Nanobody edits against a Hymenobacter nuclear transport factor 2 family protein

The starting design was a 121-residue nanobody that lay across the strands of its target, a nuclear transport factor 2 family protein from Hymenobacter. Every structure and outcome here was computed; none was measured.

Target sequence: MEKEVVAVRDLIVQQAKHFLTEAGAFYPFGALLKTDGSLALIGIEDAEDVEPAKMVERLERQVWEQLAGGEALVGGIGVDLILRFSAETAPTDAVHIRLLAHYGYAIDYFITYRLAEDRLICDPLFDNEGTLTLE

Starting nanobody: EVQLVESGGGLVQAGGFLRLSCELRGSTSSNYMDAWFRQAPGKEREFVAGMYRGRPIREFVKGRFTISRDNAKSTVYLQMSSLKPEDTAIYFCARIAVGYKGRVLNGTDYWGRGTQVTVSS

Predicted structure:
């Protein structure tokens, strides 16, 4: 069970890092661990025509439908966010990962990051409780 | 028109407990995070805990502070336990605008006036 959640999380992390390295940003996307054991990425068609908030809503619905339908064990959504802690500080970039499982489990992860010259620099990933992971 | 009103601060002995409350008065319609920050004398304001899209987000006070929300009362709580003198600070609640990369960050951050927490040794 935790292995399945970690597998989907790591897929999202890997794919987000890929997009950030190549393009510096990414549209919301999803990932599934299917009941047959395969991993899949999911995206929104015509992403440039859809508001990011709507993409997230659609992806969450798709993930829940797959979980409820018994087609997936775990699903997740990766989102490229900007957070402001005050008007006086620069915004912080972060990858937000929301993971959902068929048995009702849910956890969020964040990775704050910055792009320096041509390099992606990621901070340690942390969960809902602020617990850092090795990844 | 938007107000964040903190309460629940005070003086407490080390090892003690406090629950801070933050009532949101007014409305916002942007993508946001409800959060608690703190500022000790001579230091920068630092993130303590947040609530984003129904789930808590915490910084390095794990196991001692818990954030929760009562949607019916439009109130966010910070339950503080095992308090240490190092936790002495002004605690602010905030509603922080959250943006999507590649889009203009819409909305403004809202801050309360703060509530003092003092932990004596």
């Amino acid at each position: 069970m935790e292995k399945e959640v970690v597998a989907v999380r790591d897929l999202i992390v890997q794919q987000a890092k890929h997009f950030l390295t190549e393009a510096g940003a990414f549209y919301p996307f999803g990932a599934l661990l299917k009941t047959d054991g395969s991993l899949a990425l999911i995206g929104i068609e015509d992403a440039e025509d859809v508001e990011p908030a709507k993409m997230v809503e659609r992806l969450e619905r798709q993930v829940w439908e797959q979980l409820a339908g018994g087609e997936a064990l775990v699903g997740g959504i990766g989102v490229d966010l900007i957070l402001r802690f005050s008007a006086e500080t620069a915004p912080t970039d972060a990858v937000h990962i929301r993971l959902l499982a068929h048995y009702g489990y849910a956890i969020d992860y964040f990775i704050t990051y910055r792009l320096a010259e041509d390099r992606l620099i990621c901070d340690p990933l942390f969960d809902n409780e602020g617990t850092l992971t090795l990844e | 028109e938007v107000q964040l009103v903190e309460s629940g601060g005070g003086l407490v002995q080390a090892g003690g407990f406090l629950r801070l409350s933050c009532e949101l008065r007014g409305s916002t319609s942007s993508n946001y995070m409800d959060a608690w920050f703190r500022q000790a004398p001579g230091k920068e304001r630092e993130f303590v805990a947040g609530m984003y899209r129904g789930r808590p987000i915490r910084e390095f006070v794990k196991g001692r502070f818990t954030i929760s929300r009562d949607n019916a009362k439009s109130t966010v709580y910070l339950q503080m336990s095992s308090l240490k003198p190092e936790d002495t600070a002004i605690y602010f609640c905030a509603r922080i605008a959250v943006g999507y990369k590649g889009r203009v960050l819409n909305g403004t951050d809202y801050w309360g006036r703060g509530t003092q927490v003092t932990v004596s040794s």

Numbering is sequential along each chain, not by antibody convention. CDR3 ran beside the target strand from V79 to R84, CDR2 covered the target's H96, R98, D108 and F110, and framework aromatics gathered around target F85. Each variant was compared with the baseline, the best design up to that point, and every edit was to the binder.

Y100→L replaced a CDR3 tyrosine nestled among target P52, A53, V79 and L81. The variant scored far below the baseline. It could not be placed reliably on the target, perhaps because leucine cannot span the gap between helix and strand as a flat ring does.

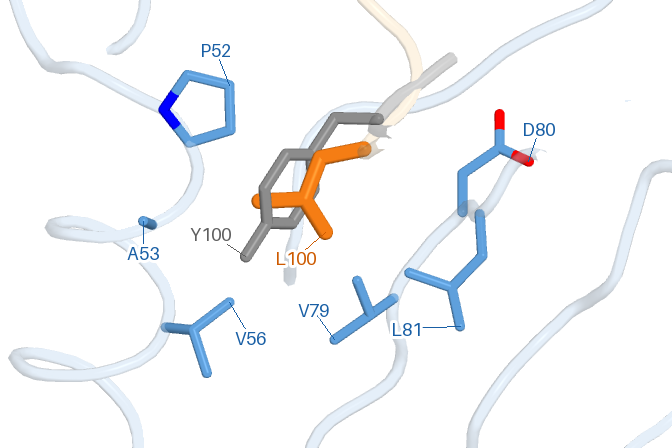
Y100→L, with the old side chain gray, the new one orange, and target P52, A53, V79 and L81 blue. Only one of the repeated predictions is pictured each time, with dashes for its possible hydrogen bonds; a bond that most other predictions lack is treated as absent in the text.

G99→A added a methyl group to a CDR3 residue whose backbone hydrogen bonded to that of target I82. This scored above the baseline and was kept. The bond persisted, while binder F60 gained contact with target F126 and binder L105 with target L83. Alanine may have steadied the loop by restricting its backbone.

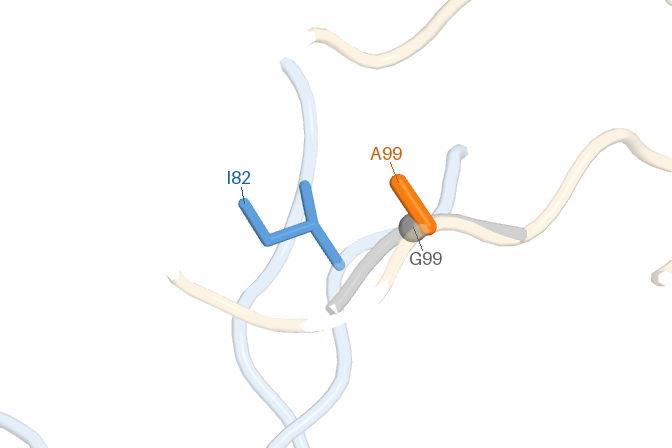
G99→A beside target I82.

Next door, V98→M lengthened a side chain resting on target L81 and L83. It scored far below the baseline, with no dependable pose. Short, branched valine favors an extended backbone and probably fitted these leucines more neatly than flexible methionine.

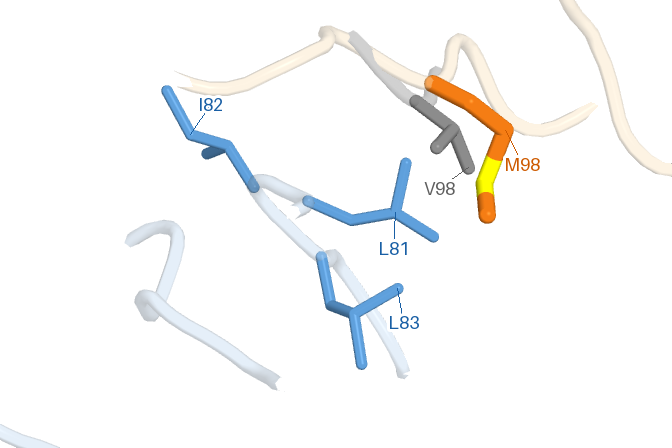
V98→M with target L81, I82 and L83.

R58→V changed a CDR2 arginine that by now lay against target I107 and Y109, with backbone hydrogen bonds to target D108 and N128. The result scored below the baseline. Valine touched target F126 and D127 instead and made neither bond, suggesting that its branching fitted poorly against this strand.

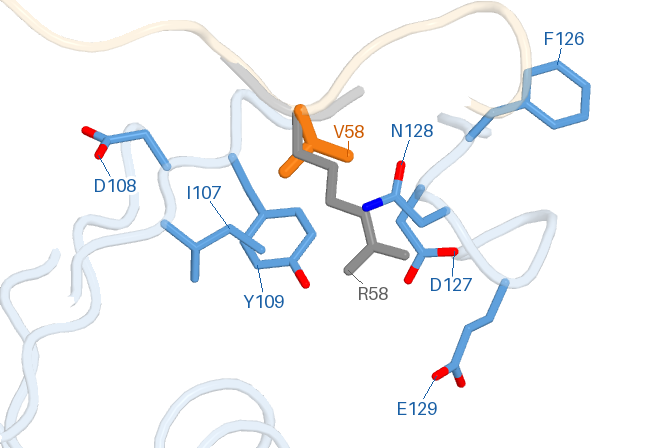
R58→V near target I107, D108, Y109, F126 and D127.

L105→E put an acid in place of a CDR3 leucine that contacted target I82, L83, R84 and P91. It scored far below the baseline. Glutamate found no lasting partner, and binder E44 came near the like charge of target E88. Burying a carboxylate on this largely nonpolar patch was probably too costly.

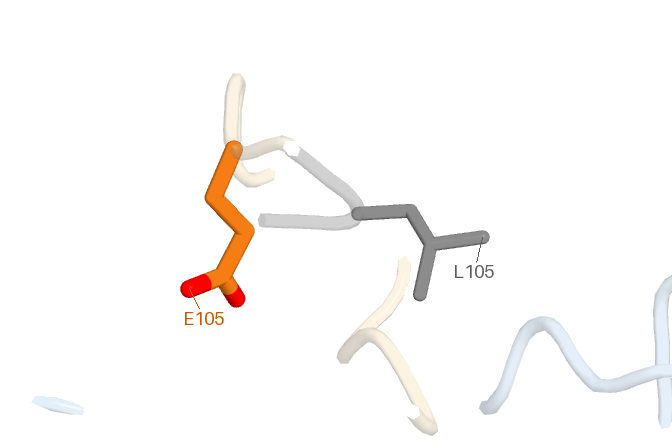
L105→E, with the earlier binder laid onto the new pose.

K101→I exchanged a CDR3 lysine that formed a salt bridge with target D93, hydrogen bonded to target Y113 and the backbones of G24 and D80, and leaned on D80 and I82. This variant scored far below the baseline, and its placement was uncertain. The likely cause was losing the charged amine at the end of a long reach.

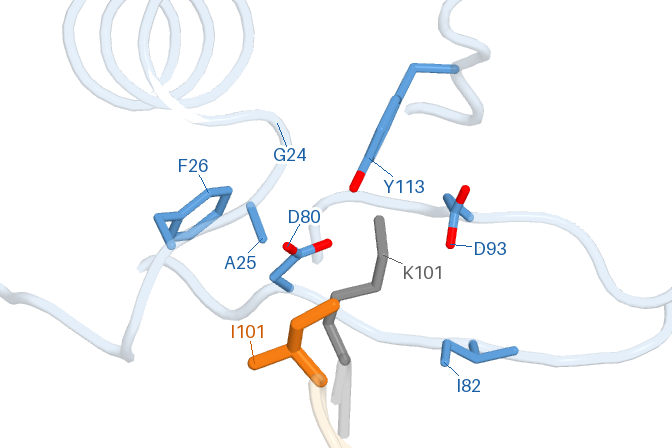
K101→I among target G24, D80, I82, D93 and Y113.

A99→Y introduced a large ring where alanine paired with the backbone of target I82. It scored far below the baseline. Tyrosine kept that bond and pressed against I82, but the binder shifted, losing contacts with target R98, F126 and L83. The arrangement apparently accommodated a methyl group much better than a ring.

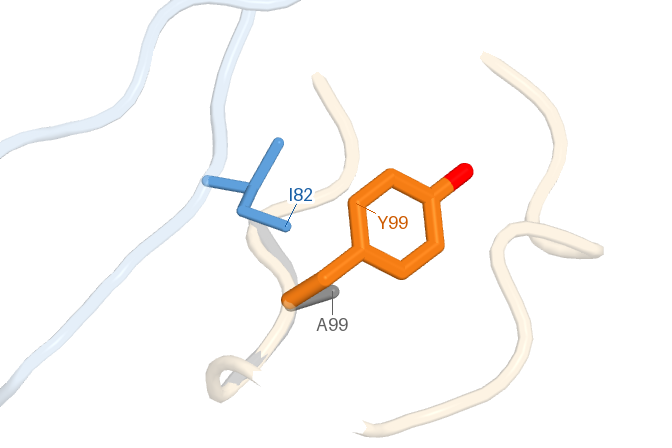
A99→Y beside target I82.

R55→G removed a CDR2 side chain that lay on target R98, A106 and D108, bridged to D108's charge and hydrogen bonded to the target's L99 backbone. The variant scored below the baseline. Glycine only grazed the surface and the pose moved, so any relief from repulsion by target R98 seemed not to repay the lost interactions.

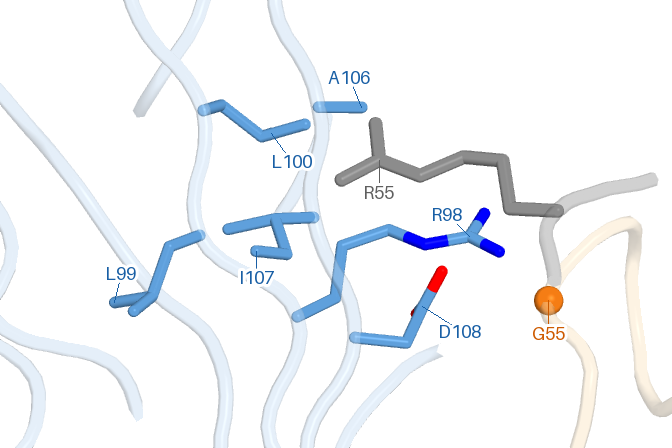
R55→G with target R98, L99, A106 and D108.

Y100→P returned to the tyrosine seated among target P52, A53, V79 and L81. Proline scored far below the baseline and gave no trustworthy pose. Besides removing the aromatic ring, it may have distorted the backbone between two residues paired with the target strand.

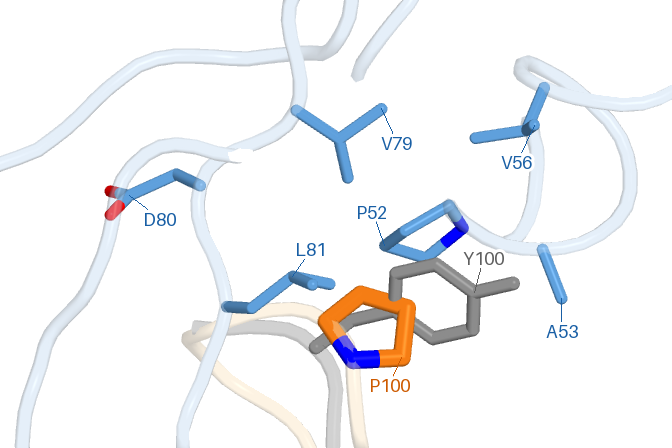
Y100→P with target P52, A53, V79 and L81.

R58→A trimmed the arginine that touched target I107 and Y109 and bonded to D108 and N128. This scored above the baseline and was carried forward with A99. Alanine retained the I107 and Y109 contacts and, unlike valine, the backbone pairing with target D108. That pairing probably mattered more than the long side chain.

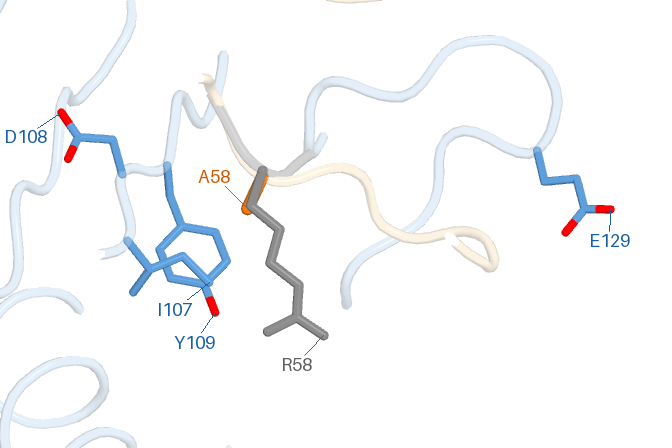
R58→A with target I107, D108, Y109 and E129.

G102→I added bulk at a CDR3 glycine that only brushed target I82. It scored below the baseline. Isoleucine reached target A25, F26 and Y27, but the binder moved and gave up contacts with target D108, Y109 and L83. The local gain seemed to cost the wider fit.

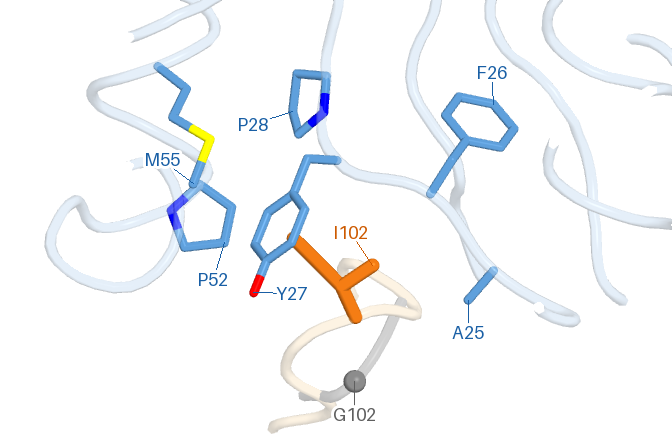
G102→I near target A25, F26 and Y27.

Y52→D replaced a CDR2 tyrosine that covered target L81, H96 and F110 and made a backbone hydrogen bond to target R98. The variant scored far below the baseline, and no reliable pose emerged. A small, charged aspartate was presumably a poor match for that aromatic and aliphatic surface.

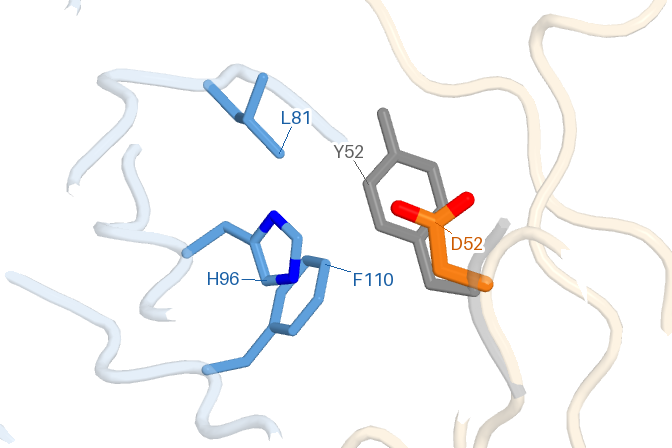
Y52→D laid onto the earlier design's pose, with target L81, H96 and F110.

In CDR1, M33→I changed a methionine that touched target F85. Scoring above the baseline, it joined A58 and A99. Isoleucine settled against target L83 and F110, and binder V48 and E59 gained hydrogen bonds to target N128, although binder D109 lost its salt bridge to target R84. Contacting two target strands at once may have improved the seating.

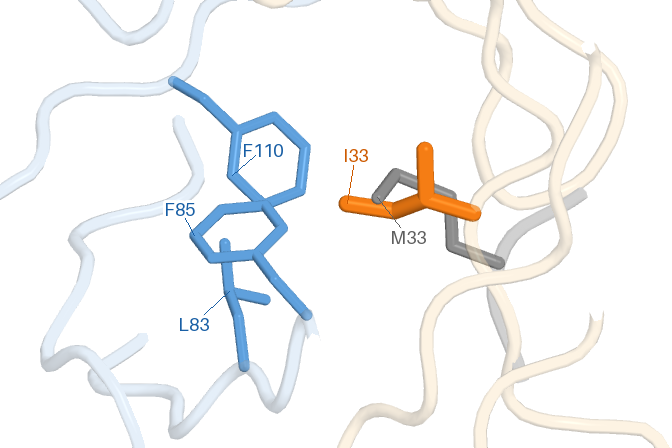
M33→I with target L83, F85 and F110.

I33→V took one carbon from that contact with target L83 and F110. It scored far below the new baseline. Valine scarcely reached either residue, and hydrogen bonds to target N128 were lost, suggesting that branching was not enough without sufficient length.

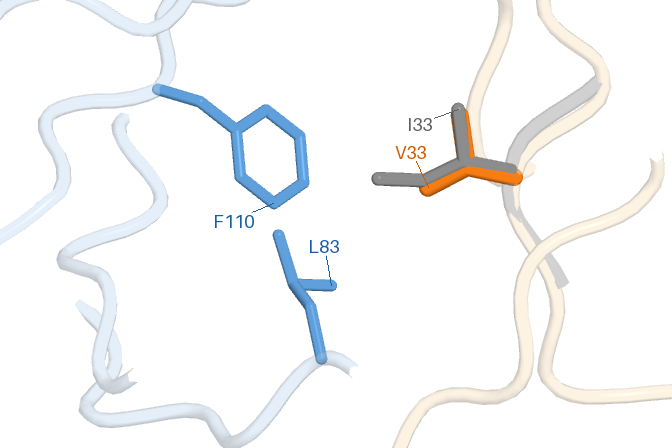
I33→V with target L83 and F110.

Y100→F removed just the hydroxyl from the ring among target P52, A53, V79 and L81. This scored below the baseline. Phenylalanine kept those contacts and added target V56, while binder K101 slipped off target I82. The contacts did not clearly explain the preference for tyrosine.

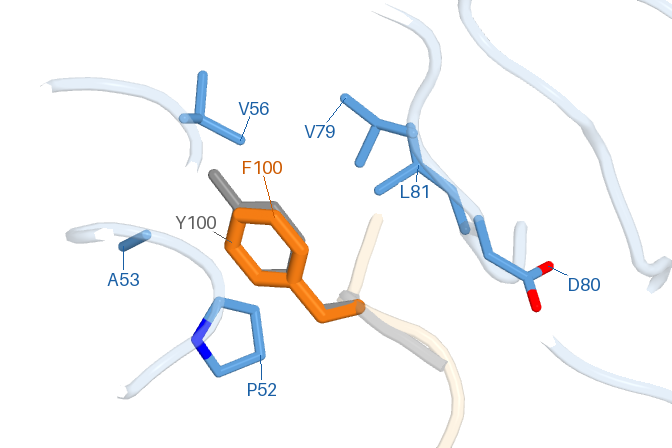
Y100→F with target P52, A53, V56, V79 and L81.

D109→S shortened a CDR3 aspartate that lay against target F85 and S86 and hydrogen bonded to the A87 backbone. The variant scored below the baseline. Serine bonded to the backbone of target R84 instead, probably leaving the target's loop less well supported.

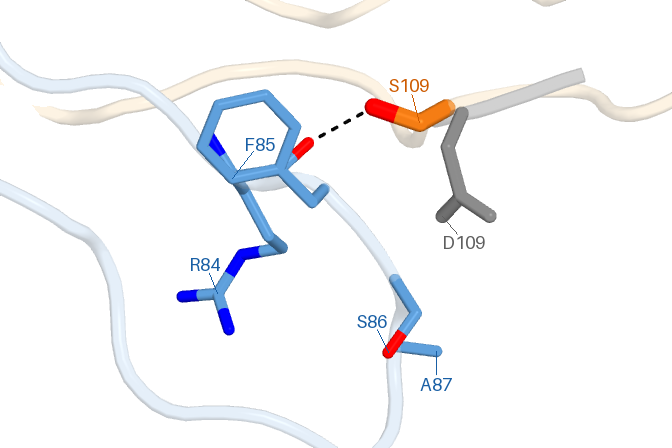
D109→S beside target R84, F85, S86 and A87.

R53→S replaced a CDR2 arginine that formed a salt bridge with target E60 and a backbone hydrogen bond to the similarly charged target R98. It scored below the baseline. Serine made only glancing contact with R98, and binder Y52 lost target L81. The bridge had probably helped position the loop.

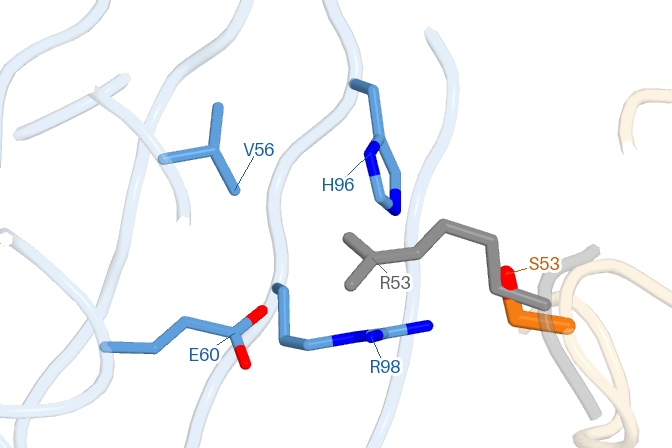
R53→S with target V56, E60, H96 and R98.

R55→G was tried again on the updated baseline, where the arginine rested on target A106 and D108, near R98, without its earlier salt bridge. This time it scored far below the baseline. Glycine held no stable contact, binder Y52 lost target L81, and binder R53 lost its bond to target R98. Lost packing and added flexibility may both have unsettled CDR2.

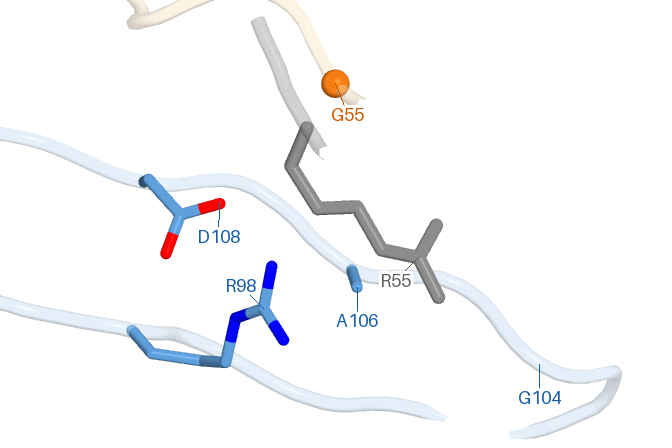
R55→G with target R98, G104, A106 and D108.

The best design overall was M33→I/R58→A/G99→A, which scored far above the start and had a confidently predicted interface.

Final nanobody: EVQLVESGGGLVQAGGFLRLSCELRGSTSSNYIDAWFRQAPGKEREFVAGMYRGRPIAEFVKGRFTISRDNAKSTVYLQMSSLKPEDTAIYFCARIAVAYKGRVLNGTDYWGRGTQVTVSS

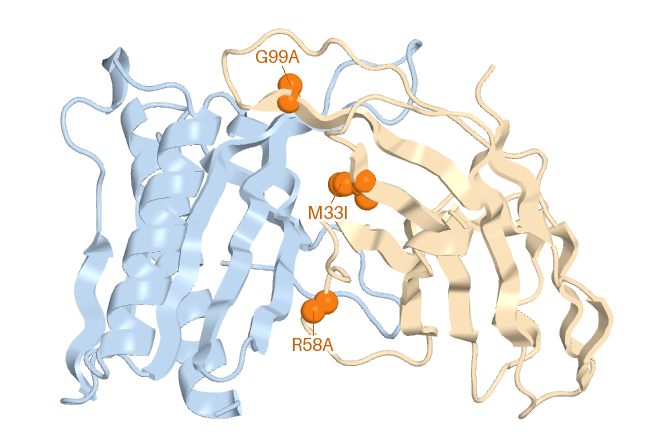
The final complex, with the target pale blue, the binder pale orange and the changed side chains I33, A58 and A99 as orange spheres.

The predictions favored a binder that paired its backbone with two stretches of target strand, at D80 to R84 through CDR3 and at D108 through binder position 58. Alanine did best of the residues tried at binder positions 58 and 99. Around these pairings, the preferred binder side chains were isoleucine at 33 and valine at 98 against target L83, tyrosines at 52 and 100 against target L81, and leucine at 105 over target I82.

Among the binder's polar residues, the predictions favored K101 reaching target D93, R53 reaching target E60, R55 over target D108, and D109 against the target's F85 loop. They argued against bulk at binder positions 99 and 102, valine at 33 or 58, methionine at 98, acids at 52 or 105, and giving up Y100, even for phenylalanine.